The starting design is a 70-residue minibinder that lays two helices against a largely helical face of the flagellar basal body rod protein FlgC from Armatimonas sp. Every structure and outcome described here is computed, and none comes from measurement.

Target sequence: MSITSLRISGSGLTAERARLDAISRNIANVETTRRADGQPGPYLRQSVPFEAITSENGQLGGVKVLETIEFSEKDKPLKEVFMPGHVHADRKTGILKLPNVDIIEEMVDMIAATRAYEANIGAANATKSMIAHAIELGRL

Starting binder: MSKKKKKKKKKIKKIKSALEELLERIDNFLDEEGGSPESKKDGNDPKEMQEFLQEIIKEMKEMLKEEKRE

Co-folded model of the target and the binder:
Amino acid sequence: MSITSLRISGSGLTAERARLDAISRNIANVETTRRADGQPGPYLRQSVPFEAITSENGQLGGVKVLETIEFSEKDKPLKEVFMPGHVHADRKTGILKLPNVDIIEEMVDMIAATRAYEANIGAANATKSMIAHAIELGRL
Amino acid sequence: MSKKKKKKKKKIKKIKSALEELLERIDNFLDEEGGSPESKKDGNDPKEMQEFLQEIIKEMKEMLKEEKRE
């Protein structure tokens, strides 16, 4: 199907899927004290921004998934807990730095993204119905 | 492992499972949308997908209530 409205709805579905993927990574790493990529410190919360795609007439628009961003410690402070027995806790203070991920916040975002995904499916269905009616009316 | 840590770990596991189920269902839906609509069957029905999403939202809200009460 290459109907313009369905492609616009499809880009929205893809965008919300990307947002949910970032949420999944945040939840999976809520207690990750050392990143696998070798960078120092714990996992940092990620977000996926969107940008509207507009053609010169704006008719072939949709959304574009931008590069994933990380929230630095300056953007969103790390959690700190006293856990001197932990291998990654500071040897002097006993303080362990944990990711700047809040499970409640991630769950709220997950619900919002799922609702947005549902809305895009509804829009695609409405477009299909309008096209079917237009064909029937014009015998196209 | 203390009761407190075991309880928190169990809650996070439930949240991960619900999210994994959601992502898997979305991936299947997107793959079927990319193919021929007529070659796809009940699994690609937008109405069934919307019902699934509503059920997942309900489950997520219930888990959110439990997390806030703790």

The binder's first helix sets I15, L19, L22, L23 and I26 along a mostly nonpolar strip that includes target L20, I23, I27 and M110, while binder D27 forms a salt bridge with target R17. The second helix runs back from target N125 to target I104. This design is the first lead, and each mutant is built on the current lead and compared with it. Residues belong to the binder unless assigned to the target.

## L30E/G35T

In the first helix, L30 only grazes target R17 and Y117, and G35 has no lasting contact. Does L30E/G35T make the binder less sticky?

No, it is predicted to be stickier, and it becomes the current lead. E30 forms a salt bridge with target R17 and a hydrogen bond to target Y117, while T35 stays unengaged. A carboxylate probably suits these polar neighbors better than leucine does, though the two mutations are not tested separately.

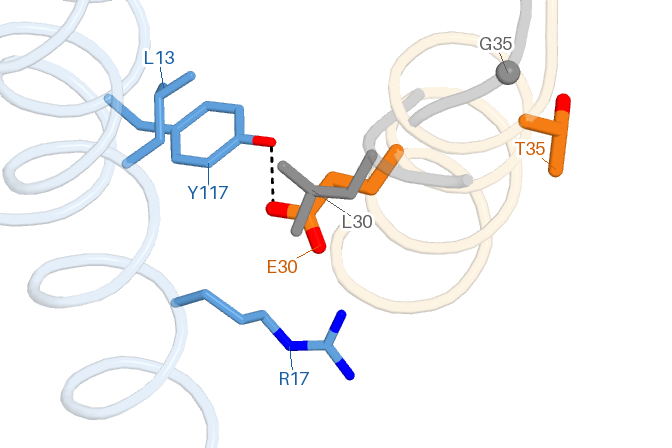
L30E/G35T near target L13, R17 and Y117, with old side chains in gray, new ones in orange and target residues in blue. Throughout, dashed lines are the polar contacts of just the one model drawn; the discussion ignores those that don't recur across predictions.

## K8R/I57T

K8, early in the first helix, has no regular partner, and I57 in the second rests on target T114 and R115. True or false: K8R/I57T strengthens binding?

True, predicted binding improves, and both mutations are kept. R8 lies near the like charge of target K79, and the smaller T57 only brushes target I111, T114 and R115. These contacts do not explain the gain.

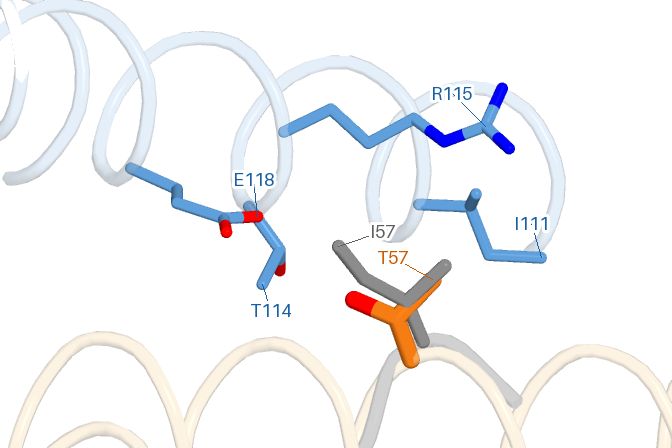
I57T beside target I111, T114, R115 and E118.

## L22Q/E30I

Midway along the first helix, L22 meets target L20 and T114, while E30 hydrogen-bonds to target Y117. What is the expected effect of L22Q/E30I?

It is expected to diminish binding greatly, so the lead stands. The binder adopts a different pose, with Q22 against target I111 and T114 and I30 out of steady contact. Making a nonpolar contact polar and removing a hydrogen bond may both undermine the original fit.

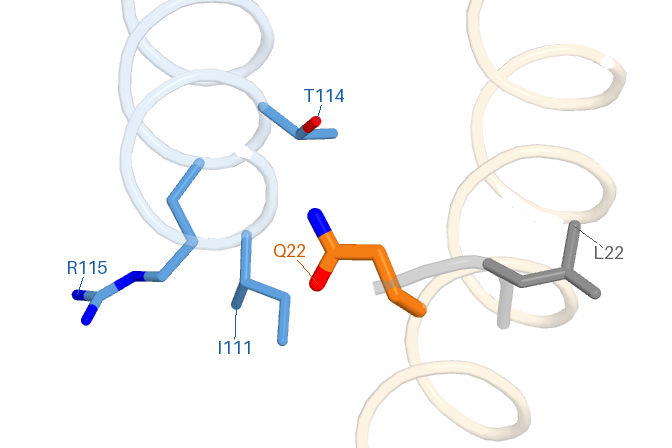
L22Q near target I111, T114 and R115, with the old binder overlaid on the new pose.

## P46L

P46 sits near the start of the second helix, against target N125. Tighter or looser binding after P46L?

Far looser, by prediction, and the mutation is dropped. The binder can no longer be placed reliably, so its new contacts are unknown. Proline often favors the start of a helix, and its rigid ring may help position this one.

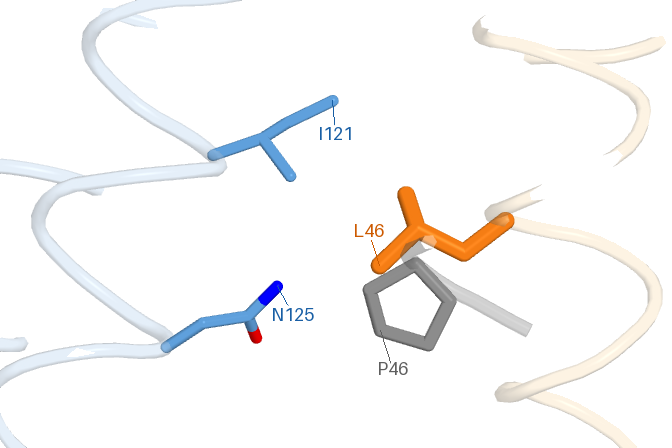
P46L overlaid on the earlier pose, beside target I121 and N125.

## E33Q

E33, late in the first helix, makes no consistent target contact in the current lead. Would E33Q make binding worse or better?

Neither, in the computed ranking, and E33 stays. Q33 also finds no partner, which probably explains why removing the charge matters little at this stage.

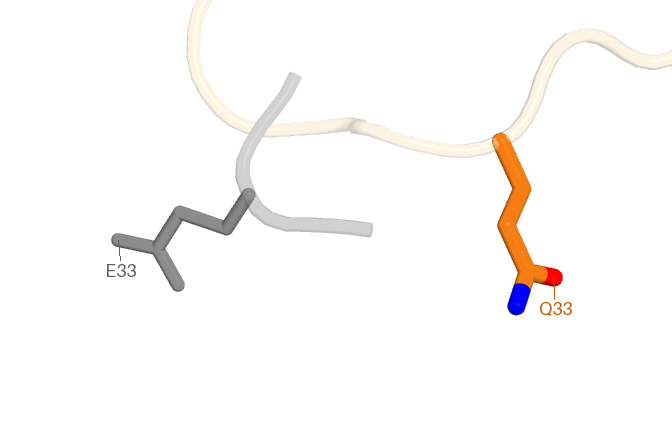
E33Q with the old binder overlaid on the new pose and no target residue close enough to draw.

## I15V/L23Q

On the first helix, I15 touches target I27 and M107, and L23 lies against target R17 and L20. Is I15V/L23Q a worse binder than the current lead?

Yes, it is predicted to bind worse and is set aside. V15 keeps only target M107, and Q23 trades its packing for a hydrogen bond to target D21. I12 reaches target I103, but K16, L22 and L64 lose contacts. The new hydrogen bond apparently cannot repay the lost packing.

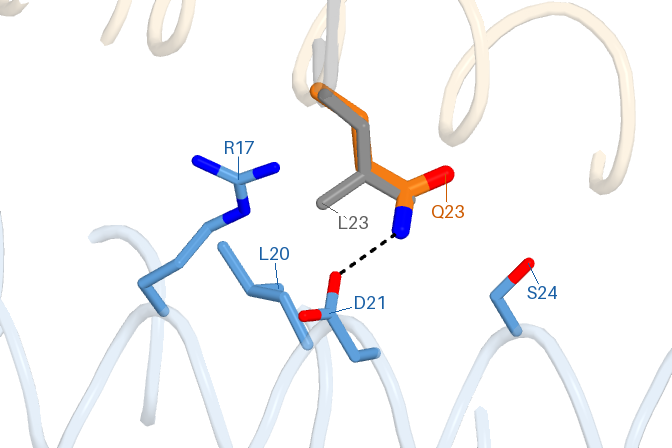
L23Q among target R17, L20, D21 and S24.

## M49R/K61Q

On the second helix, M49 covers target I121, and K61 leans on target I111, close to the positive target R115. Does M49R/K61Q make the binder less sticky?

Yes, far less in the prediction, so neither mutation is kept. No dependable bound arrangement emerges. Forcing arginine's charge against an isoleucine is a plausible cause, but K61Q may contribute.

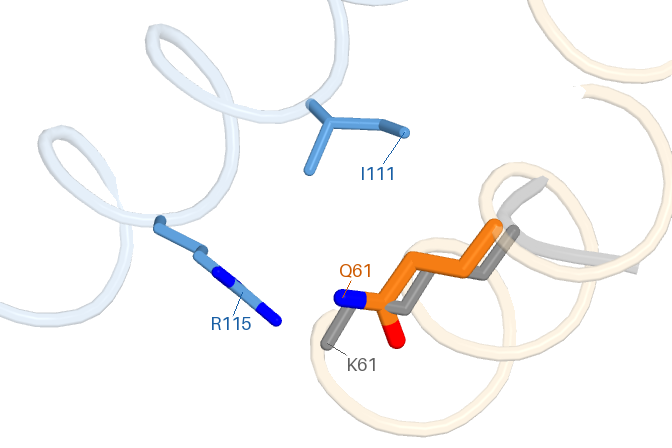
K61Q beside target I111 and R115.

## Q50R

Q50 on the second helix lies across target E118 and I121. True or false: Q50R strengthens binding?

False; predicted binding is essentially unchanged, and Q50 remains. R50 keeps those neighbors and adds a salt bridge to target E118. The attraction may be offset by the cost of shedding water and restraining a long side chain.

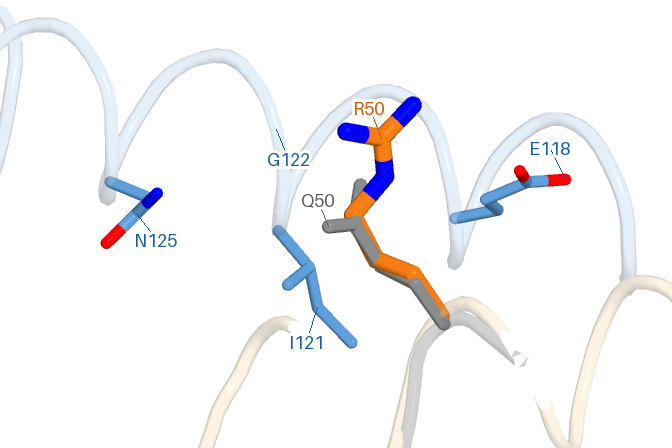
Q50R near target E118, I121, G122 and N125.

## E67M

Near the end of the second helix, E67 presses against target I103 and I104. What should we expect from E67M?

It is expected to enhance binding, and it joins the lead. M67 settles on target I103 and M107. Nearby, I12 gains target I103, and I15 exchanges target I27 for target M110. A flexible hydrophobic side chain probably suits this oily patch better than a carboxylate.

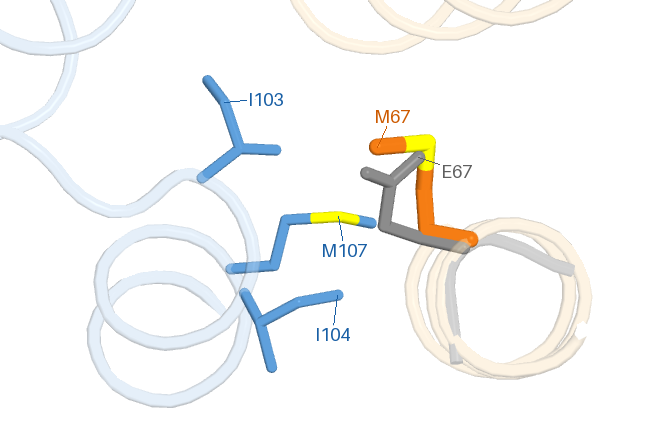
E67M beside target I103, I104 and M107.

## I26D

I26 on the first helix rests against target Y117. Is binding tighter or looser after I26D?

Much looser, as modelled, so isoleucine stays. D26 ends up near the like charge of target D21, and the pose shifts: L19 and L23 gain contacts, while I12 and I15 lose their hold on target I103, M107 and M110. Lost packing and charge repulsion likely displace the helix.

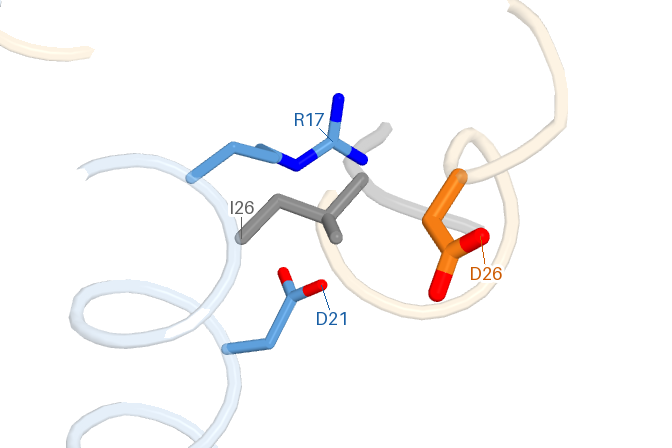
I26D near target R17 and D21, with the old binder overlaid on the new pose.

## I15W/T57N

I15 now sits on target M107 and M110, and T57 on target R115. Would I15W/T57N make this a worse or a better binder?

Worse, the prediction says, and the lead holds. W15 spreads across target I23, I27, E106, M107 and M110, and N57 hydrogen-bonds to the backbone of target I111. However, M67 slips from target I103 to target I104, which K68 leaves. The bulky ring may disturb the neighboring fit, although asparagine, a poor helix former, could also be responsible.

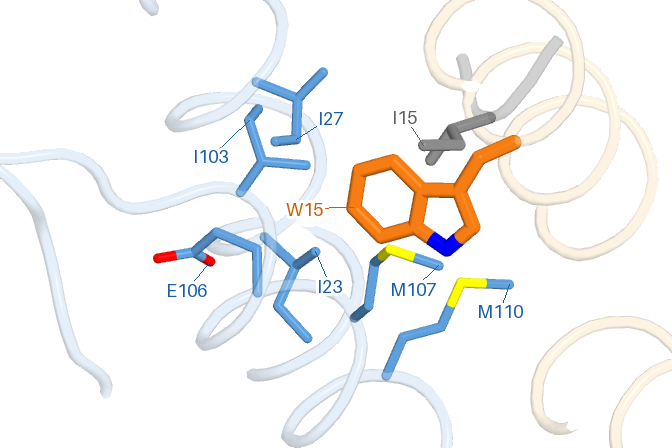
I15W among target I23, I27, I103, E106, M107 and M110.

## K16R/L19Y

In the first helix, K16 touches target I27 and A28, and L19 nestles among target I23, S24 and M110. Does K16R/L19Y bind worse than the current lead?

Yes, its computed binding is weaker, and it is discarded. Y19 hydrogen-bonds to the backbone of target S24 but loses target I23, and R16 loses target A28. Although E30 regains its salt bridge to target R17, packing thins at I15, L23 and L64. Tyrosine may be too large here, but its effect is not isolated.

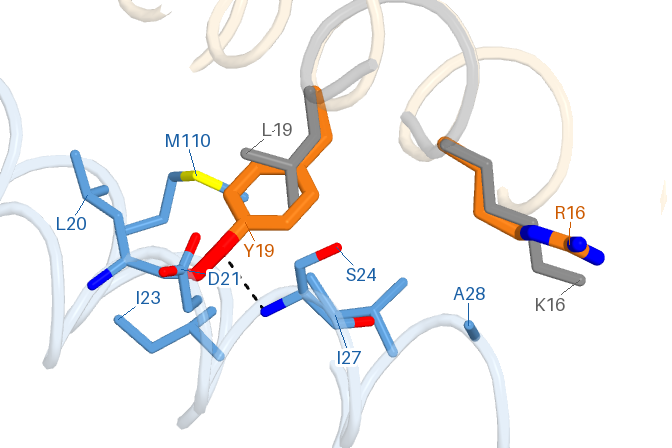
K16R/L19Y near target I23, S24, I27, A28 and M110.

## K9R/M60A

K9 on the first helix skims target E31, while M60 on the second contacts target M110 and I111. Is the binder less sticky with K9R/M60A?

No, it is predicted to be about equally sticky, and the lead is unchanged. R9 forms a salt bridge with target E31, and A60 retains only target I111. Either a gain and a loss cancel, or neither matters much.

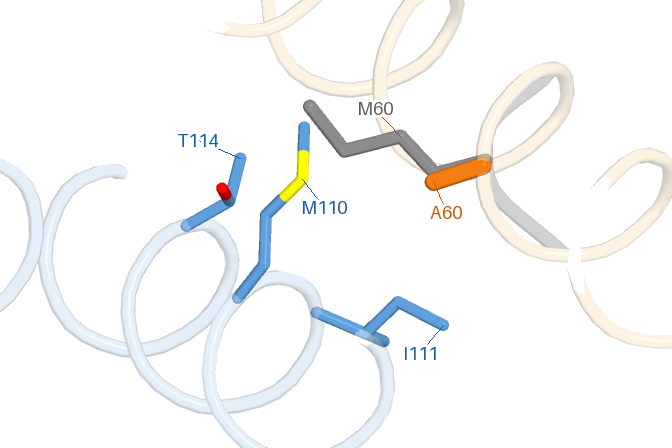
M60A beside target M110, I111 and T114.

## G34A/Q50M

G34, late in the first helix, has no stable contact, and Q50 meets target E118 and I121. True or false: G34A/Q50M strengthens binding?

False; modelled binding hardly moves, and the mutant is not adopted. A34 remains unengaged, while M50 keeps both neighbors and adds target G122. Since glutamine, arginine and methionine fare alike, position 50 seems to accept long side chains of varied chemistry.

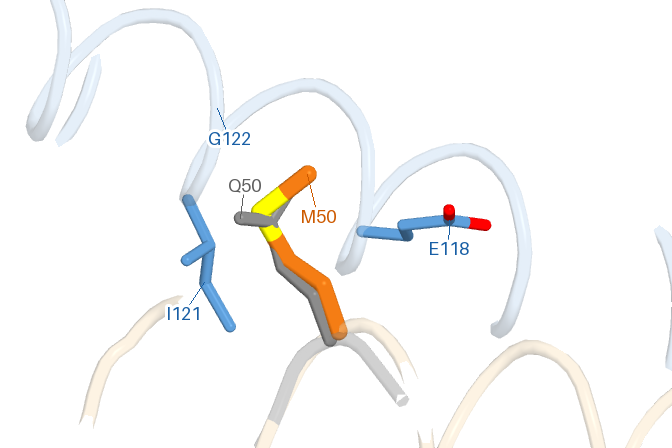
Q50M beside target E118, I121 and G122.

## K16L/K61E

K16 lies on target I27 and A28, and K61 on target I111, near target R115. What effect is expected from K16L/K61E?

Essentially no effect on binding is expected, so both lysines stay. The replacements preserve their packing, E61 forms a salt bridge with target R115, and M67 adds target I104. The contacts do not explain why turning repulsion into attraction brings no overall gain.

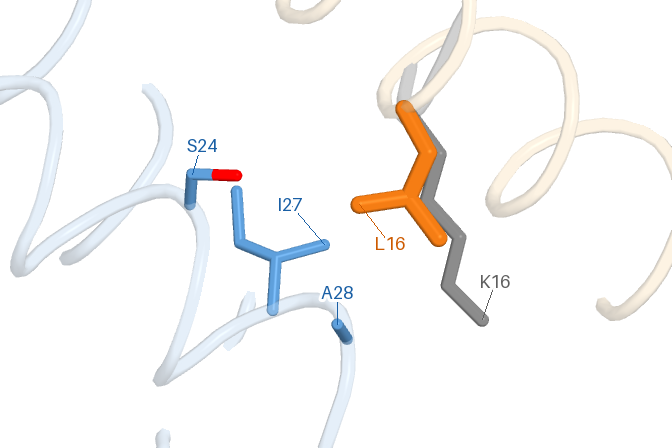
K16L near target S24, I27 and A28.

## K9R/Q54K

K9 scarcely reaches target E31, while Q54 on the second helix touches and hydrogen-bonds to target E118. Tighter or looser after K9R/Q54K?

Neither, really, according to the prediction, and the lead stays. This time R9 has no persistent partner, and K54 only grazes target E118. The hydrogen bond from Q54 appears dispensable, and the salt bridge seen earlier at R9 looks unreliable.

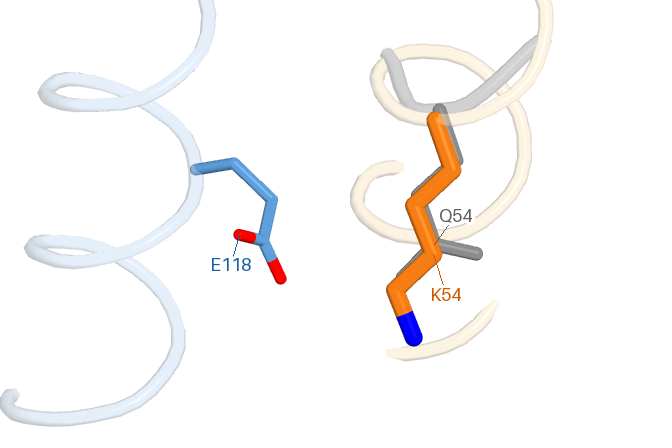
Q54K beside target E118.

## M60F/K61M

M60 contacts target M110 and I111, and its neighbor K61 also rests on target I111. Would M60F/K61M leave binding worse or better?

Neither, as computed, and the mutations are not retained. F60 and M61 keep those partners and the like-charge pairing with target R115 disappears, but I15 loses target M110 and L64 loses target V108. With alanine and phenylalanine both tolerated in paired mutations, position 60 seems undemanding about size.

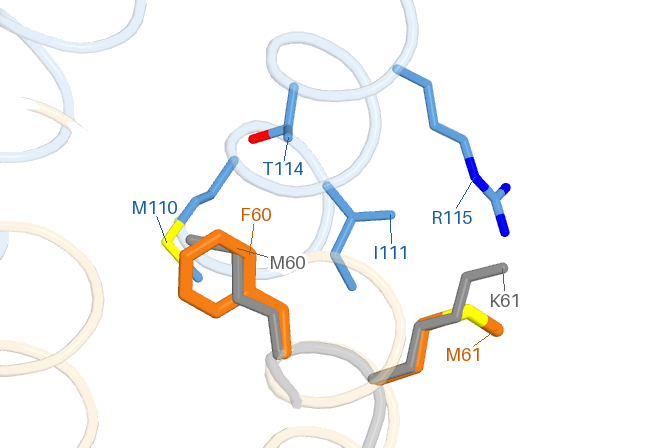
M60F/K61M near target M110, I111, T114 and R115.

## L19D/E30I

L19 fits among target I23, S24 and M110, and E30 hydrogen-bonds to target Y117. Is L19D/E30I a worse binder than the current lead?

Yes, it is predicted to bind far worse and is rejected. No trustworthy placement is found. Burying aspartate among mostly nonpolar residues is probably costly, but both mutants containing E30I fare very poorly, so that mutation may share the blame.

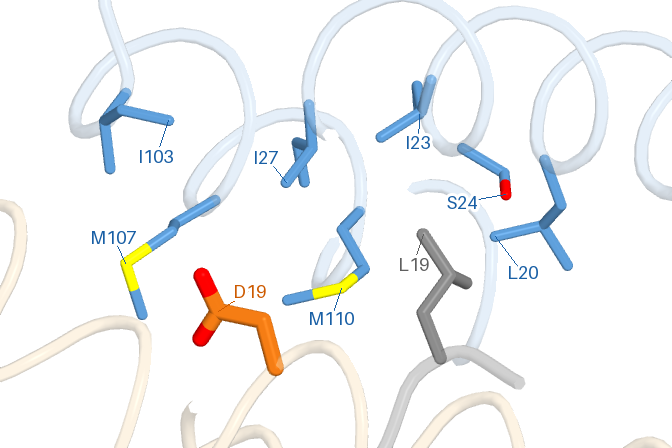
L19D overlaid on the earlier pose, near target L20, I23, S24, I27 and M110.

## What the predictions favor

The best design carries K8R/L30E/G35T/I57T/E67M. It is predicted to bind far better than the start, and its interface is modelled with confidence.

Final binder: MSKKKKKRKKKIKKIKSALEELLERIDNFEDEEGTSPESKKDGNDPKEMQEFLQEITKEMKEMLKEMKRE

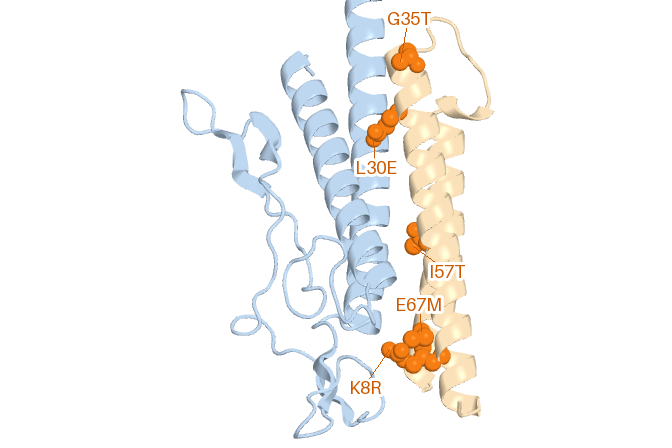
The final complex, with the target in pale blue, the binder in pale orange and side chains that differ from the start as orange spheres.

The predictions favor a hydrophobic stripe of moderately sized side chains on the first helix: I15, L19, L22, L23 and I26. On the second, they favor keeping proline at 46 and placing methionine at 67, against target I103 and M107. M49, L53 and L64 extend the nonpolar surface, though the last two are never mutated. The evidence is most direct at 26, 46 and 67, where single mutations change the outcome.

Acidic side chains suit the polar end of the site. D27 pairs with target R17, E30 hydrogen-bonds to target Y117, and E33 pairs with target K128 in the final model, although its charge is dispensable in an earlier lead. Positions 50, 54 and 60 appear tolerant, and mutants that add salt bridges at 9, 50 or 61 bring no predicted gain.

The predictions disfavor charged or polar residues in the hydrophobic stripe. More tentatively, since these come with a second mutation, they also disfavor large aromatics at 15 or 19, arginine at 49 and isoleucine at 30.